User: The target is a bacterial DUF4180 domain-containing protein.

Target sequence: MSTERHDPDRVLHLDPAGPLVSTSDDTSDLIGDAWANARDTVAVPVARLDPRFFDLASGFAGAVAQKFVNYRIRLAVVGDVTAYESASRAFRDWVRESNRGDHVWFVADEAALAERLRG

Starting nanobody, numbered sequentially along the chain: QVQLVESGGGLVQPGGSLRLSCAASGRTSNLNNINLLAWFRQAPGQGLEAVATILDEEGGTYYADSVKGRFTISRDNSKNTLYLQMNSLRAEDTAVYYCAALFDDGSGTTYWGQGTLVTVSS

Co-folded model of the target and the binder:
């Protein structure tokens, strides 16, 4: 059951209490579900991401982000990432550069996401 | 540069079946270079509705809840053709059906066909 499927906006909102997004198949399932339901953005709470996402040397974040870009679905990471930004200059720089574009967004909460989608 | 042409629409009774085809042609139309293939539909007076999606082979197939179990998306790369097998058709399946593709050609463009009409009526 997902109340997200009745939401009139174009965002697929993941439940914070769901399982981790940790494999290539997990990423593909989100993208496929987004396309099959006419969504152009998947909002992923920080709690739903495998911790490797926040360790850029792992390669996981790059792989996830590239797949979303390849399939024309925006990835929106929703939640507080300031601790990760403080711990890694590379991650902080990546958040800043991502937020200047339209492919990967880091937003503090769902309200911030909604405001950014309005422009 | 890439053309998608749908065919196979027509008039069918409820409970019946149809198979839609979407043929790809053009310079970069090889389905082996496809990131994503999808079917959408638009009923009279309604917005565009997603129906089914096939990602490249590792991504699998995905369906809207309204068609799950009744429709099957597939592709034949040797014929550059995407298919939608529609079984157990219902009146609410009446729509113009469109295919869409993302090619791995660096363009960033989603290509759309012109549509094929499916009418389900007793």

Reply: All structures and binding changes here are computational predictions, not measurements.

User: Tell me what L102I does to predicted affinity for the target.

Reply: It lowers it. Leu102, in the binder's CDR3 loop, rests against target Tyr71, and with isoleucine the binder cannot be placed reliably. Branching nearer the backbone may fit poorly here. The starting design remains the incumbent, the best so far.

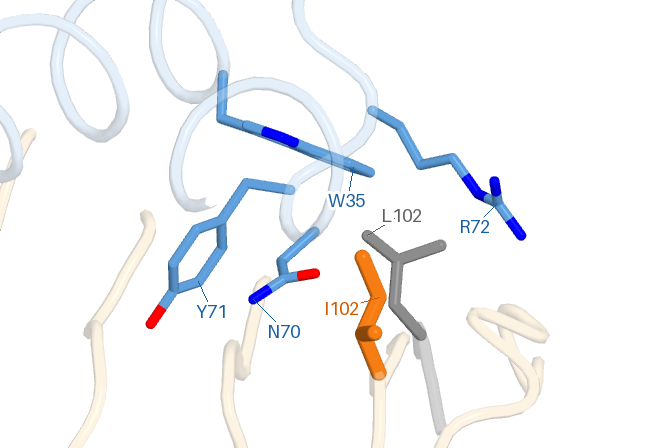
L102I near target Trp35, Asn70, Tyr71 and Arg72, with the old side chain gray, the new one orange and target residues blue. Only one of the repeated predictions is pictured each time, with dashes for its possible hydrogen bonds; the text follows the consensus of the predictions, so the two can differ.

User: Is N35L likely to strengthen binding?

Reply: Yes, the predicted gain is large. In CDR1, binder Asn35 touches target Tyr71 and makes a backbone hydrogen bond to it. Leucine loses that bond but lies against both target Asn70 and Tyr71, suggesting that broader nonpolar contact is worth more. This variant becomes the incumbent.

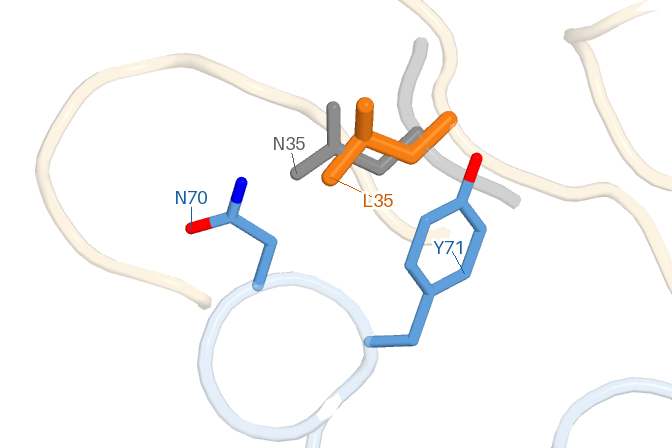
N35L beside target Asn70 and Tyr71.

User: In the computational model, does L36N with Y62N tighten or loosen the complex?

Reply: It loosens it greatly. Binder Leu36 in CDR1 contacts target Trp35 and Tyr71, while binder Tyr62 in CDR2 covers target Asp29, Gly32 and Asp33 and hydrogen-bonds to Asp29. With small, polar asparagines at both positions, no dependable arrangement emerges. Neither edit can be blamed alone, and both are dropped.

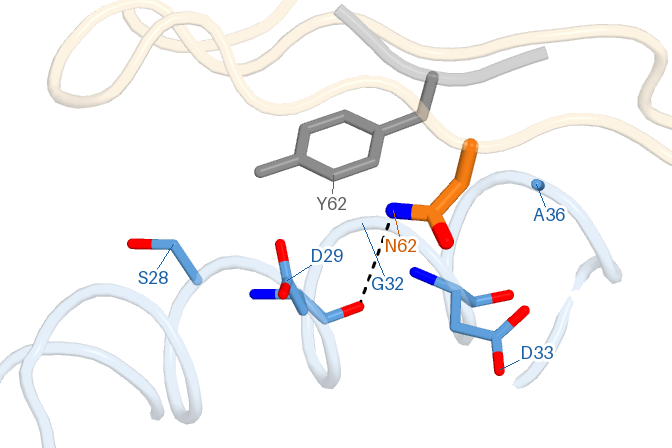
Y62N with target Ser28, Asp29, Gly32, Asp33 and Ala36.

User: Is the L36V variant predicted to bind better than the incumbent, worse, or the same?

Reply: Worse. Valine still reaches target Trp35 and Tyr71, and binder Leu55 gains target Ile31, but binder Leu35 and Tyr62 lose target Asn70 and Asp33, respectively. The shorter side chain may alter how its neighbours settle, so leucine stays.

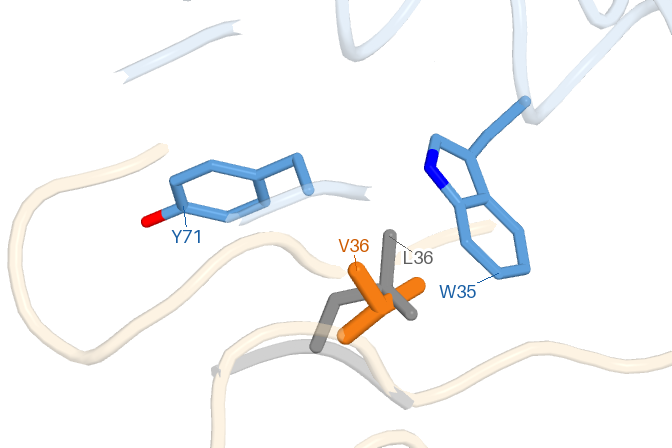
L36V against target Trp35 and Tyr71.

User: Is the D56V variant expected to bind more tightly than the incumbent?

Reply: Yes, it is predicted to bind more tightly. Binder Asp56 in CDR2 only grazes target Tyr71, and valine has no lasting target contact, but binder Glu58 gains a salt bridge to target Lys67. The benefit may be indirect, with the less acidic loop settling differently. D56V joins N35L in the incumbent.

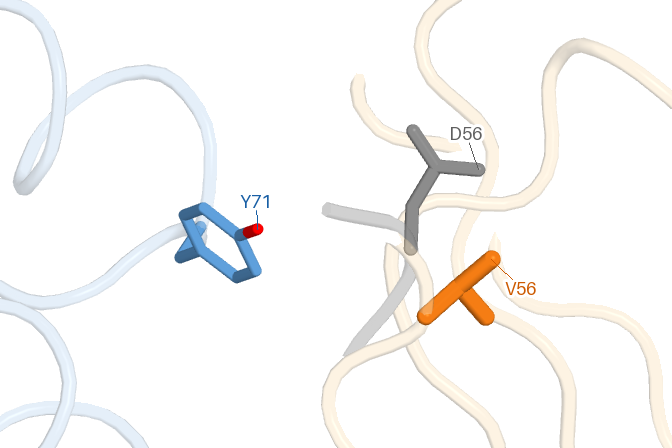
D56V near target Tyr71.

User: Is the T110F variant a predicted improvement over the incumbent?

Reply: No, it's a step backward. Binder Thr110 in CDR3 hardly reaches target Trp35. Phenylalanine presses against it, and binder Leu55 gains target Gly32, but binder Leu102 loses its own contact with that tryptophan. The new ring may displace a more useful partner, so threonine stays.

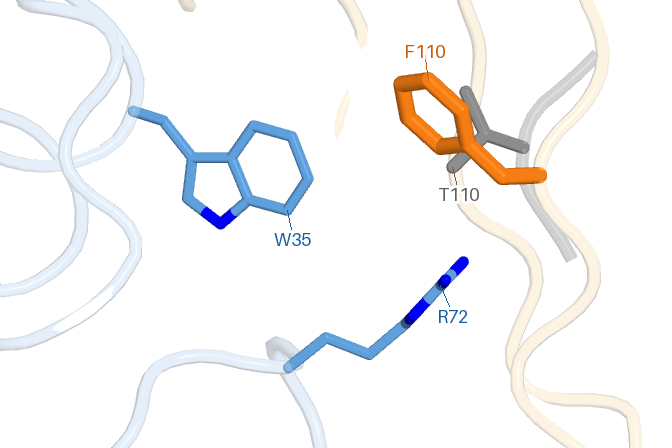
T110F with target Trp35 and Arg72.

User: Tell me what Y62S does to computed affinity.

Reply: It lowers it sharply. Serine keeps contact with target Gly32 and hydrogen-bonds to the side chain and backbone of target Asp33, while binder Thr53 gains a hydrogen bond to the backbone of target Ala36. However, tyrosine's packing and hydrogen bond with target Asp29 vanish. The new bonds apparently cannot replace a broad ring lying along the helix, and tyrosine stays.

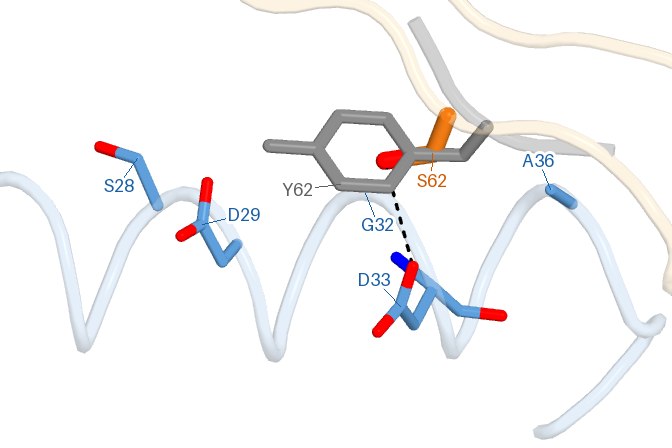
Y62S beside target Ser28, Asp29, Gly32, Asp33 and Ala36.

User: Is L102I likely to strengthen binding in the current incumbent?

Reply: No, it is predicted to weaken it again. Binder Leu102 now touches target Trp35, Tyr71 and Arg72. Isoleucine loses Tyr71, although binder Leu55 picks up target Gly32. The two side chains are the same size, so shape is the likely reason to keep leucine.

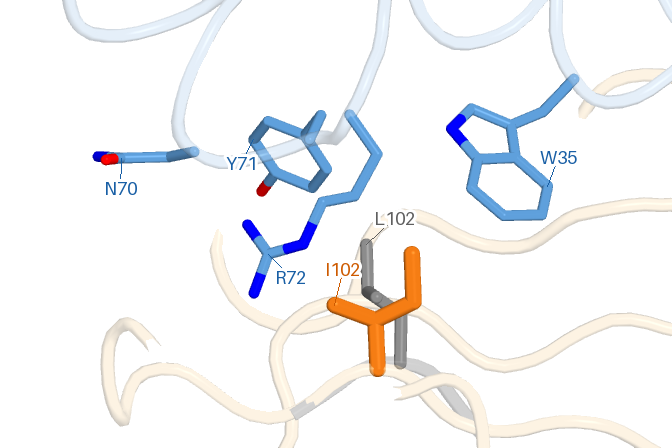
L102I among target Trp35, Asn70, Tyr71 and Arg72.

User: Does L55I with Y62F tighten or loosen the modelled complex?

Reply: It loosens it. In CDR2, Ile55 keeps target Tyr71 but trades target Ser28 for Gly32. Binder Phe62 preserves the ring contacts but lacks the hydroxyl that bonds to target Asp29. Binder Glu58 also comes near target Asp25, a like charge. Any of these could contribute, and neither edit is kept.

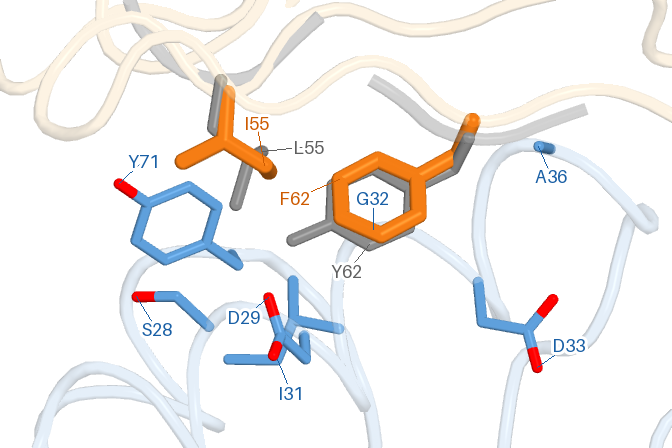
Y62F and L55I with target Ser28, Asp29, Ile31, Gly32, Asp33, Ala36 and Tyr71.

User: Is the variant with L35A and E58D better, worse, or the same for predicted binding?

Reply: Worse. Binder Ala35 retains target Tyr71 but no longer reaches Asn70. In CDR2, Glu58 touches and hydrogen-bonds to target Ser28 and pairs with target Lys67, whereas aspartate sits near the negative target Asp25. Lost contact and repulsion are both plausible causes, and the pair is dropped.

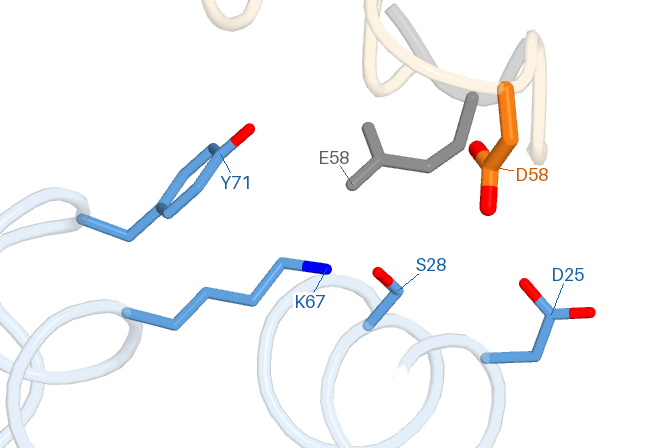
E58D near target Asp25, Ser28, Lys67 and Tyr71.

User: Does the T53V variant bind more tightly than the incumbent in the model?

Reply: No, predicted binding is much weaker. At this CDR2 position, both side chains contact target Trp35 and Ala36, though binder framework residue Ala50 loses target Asn37. Valine replaces a hydroxyl with a methyl, so the hydroxyl may matter, but the contacts do not explain so large a drop. Threonine stays.

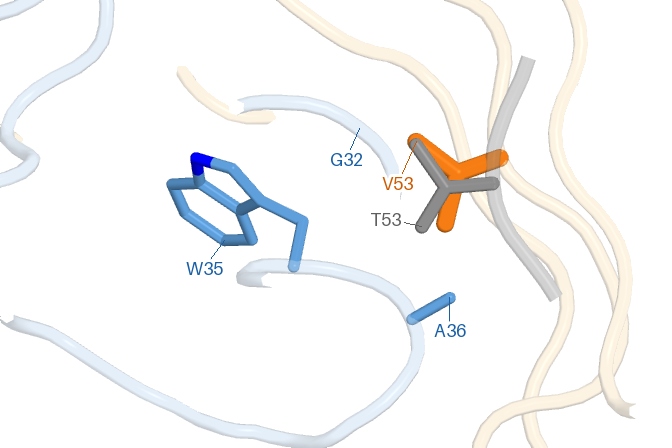
T53V beside target Gly32, Trp35 and Ala36.

User: Is the L102V variant an improvement in predicted binding?

Reply: No, it falls behind the incumbent. Valine holds target Trp35 but gives up Tyr71 and Arg72, while binder Leu55 gains target Gly32. It seems too short to span the patch that leucine covers.

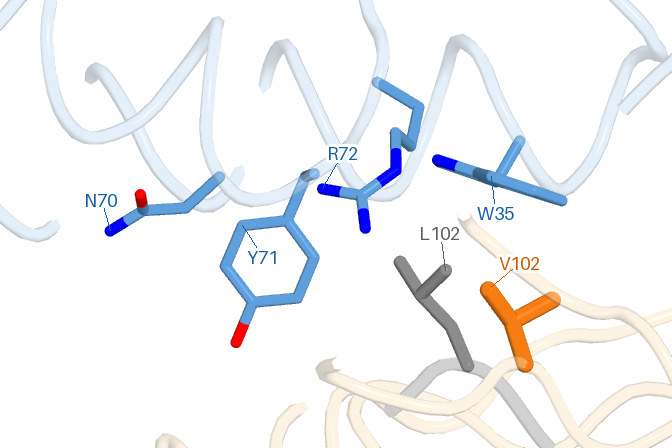
L102V with target Trp35, Asn70, Tyr71 and Arg72.

User: Tell me what E58D alone does to predicted affinity.

Reply: It lowers it greatly. Aspartate, one carbon shorter, keeps the salt bridge to target Lys67 but loses target Ser28, and binder Ala50 parts from target Asn37 and Ala38. Holding that bridge with a shorter side chain may pull the binder out of its seat. The incumbent stands.

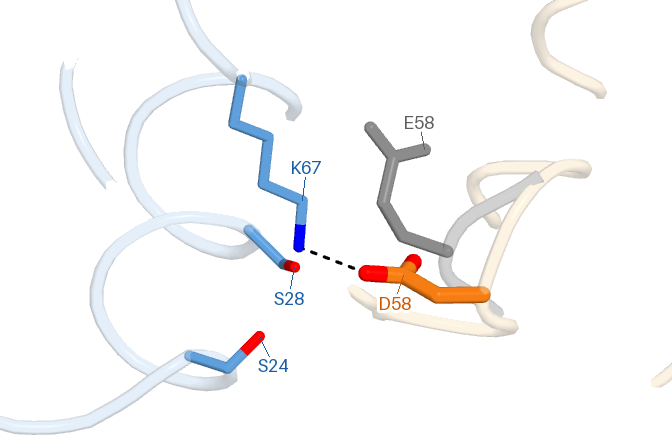
E58D with target Ser24, Ser28 and Lys67, the old binder laid onto the new pose.

User: Is L102E likely to strengthen binding?

Reply: No, it is predicted to weaken it severely. Glutamate touches and hydrogen-bonds to target Trp35 but loses Tyr71 and Arg72, and the binder shifts. Binder Ala38, Thr53 and Leu55 gain target Trp35, Gly32 and Ile31, respectively, while contacts along target Ala36 to Ala38 are lost. A charge probably suits this largely aromatic patch poorly, so leucine stays.

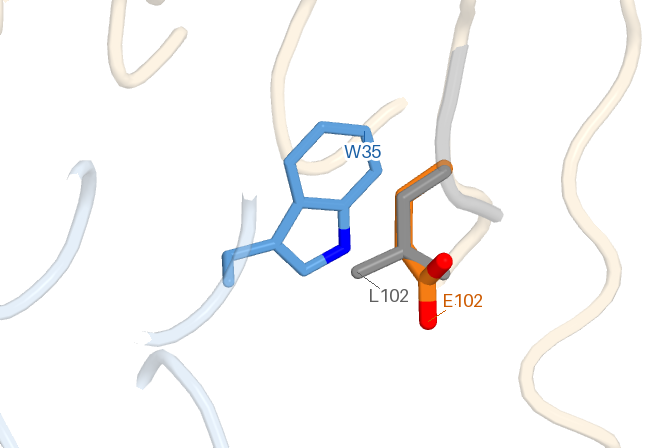
L102E beside target Trp35, the old binder laid onto the new pose.

User: In the model, does E58T with F103V tighten or loosen the complex?

Reply: It tightens it. Binder Thr58 only brushes target Asp25 and Ser28, giving up glutamate's hydrogen bond and salt bridge. Binder Glu57 takes over the bridge to target Lys67, and binder Leu55 gains target Gly32. Position 103 in CDR3 has no persistent target contact before or after. Neither edit can be credited separately, and both enter the incumbent.

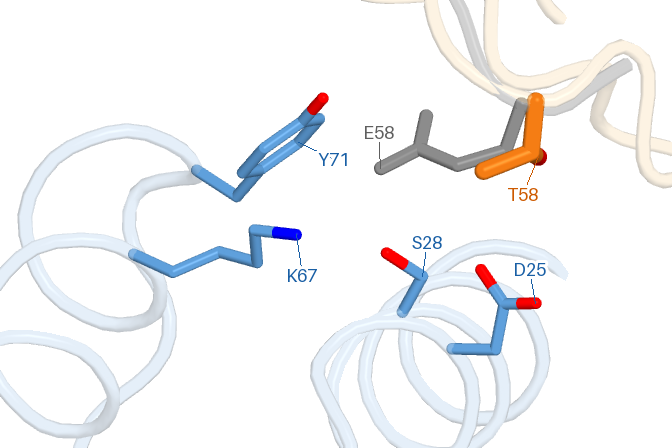
E58T near target Asp25, Ser28, Lys67 and Tyr71.

User: Is the variant with T53N and L55Y predicted to be better than the incumbent, worse, or the same?

Reply: Far worse, and it docks differently. Binder Asn53 keeps target Ala36 but loses Trp35. Binder Tyr55 abandons leucine's contacts with target Ser28, Gly32 and Tyr71, instead hydrogen-bonding to target Asp33 and the backbones of Asp29 and Asp33. The larger, more polar pair may not fit the original arrangement, and neither edit is kept.

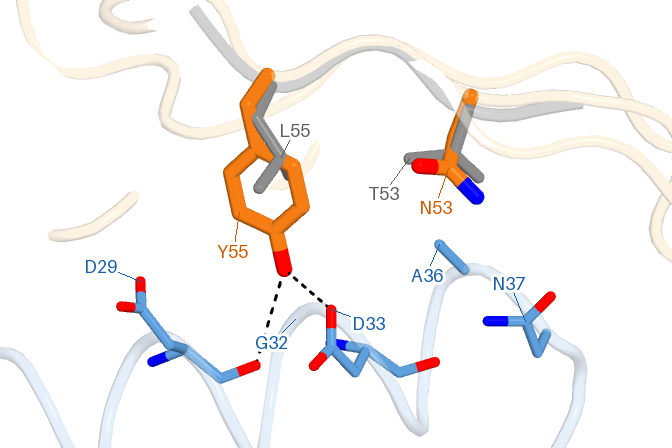
L55Y and T53N with target Asp29, Gly32, Asp33, Ala36 and Asn37, the old binder laid onto the new pose.

User: Which variant ranks highest overall?

Reply: The one carrying N35L, D56V, E58T and F103V. It is predicted to bind far better than the start, with a confidently modelled interface.

Its sequence: QVQLVESGGGLVQPGGSLRLSCAASGRTSNLNNILLLAWFRQAPGQGLEAVATILVETGGTYYADSVKGRFTISRDNSKNTLYLQMNSLRAEDTAVYYCAALVDDGSGTTYWGQGTLVTVSS

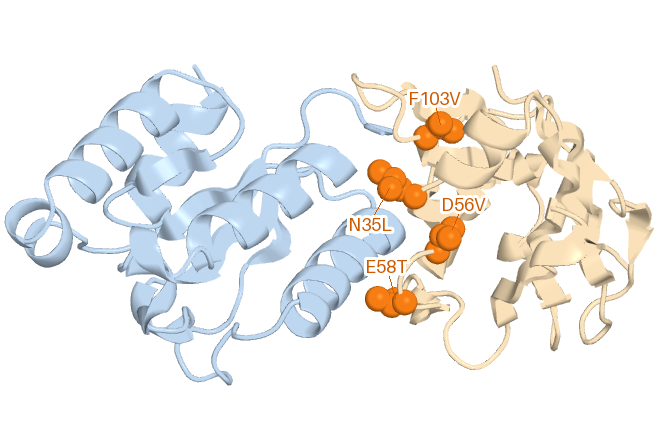
The whole final complex, with the target pale blue, the binder pale orange and side chains that differ from the start as orange spheres.

User: What does this target want from a binder?

Reply: The predictions favor nonpolar cover around target Trp35 and Tyr71, supplied by binder leucines at 35, 36, 55 and 102 alongside framework Phe40. They also favor binder Thr53 against target Trp35 and Ala36, and binder Tyr62 lying along the helix with a hydrogen bond to target Asp29. Around this core, binder Ala50 meets target Ala36 to Ala38, binder Glu57 pairs with target Lys67, and binder Ser107 and Gly108 make backbone hydrogen bonds to target Arg72.

Valine is preferred to aspartate at binder position 56, while Thr58 and Val103 are supported only as a pair. In the binder, the predictions disfavor shortening Leu36 or Tyr62, early branching or a negative charge at 102, valine at 53, aspartate at 58 and phenylalanine at 110. Extra hydrogen bonds do not appear to repay lost packing on this surface.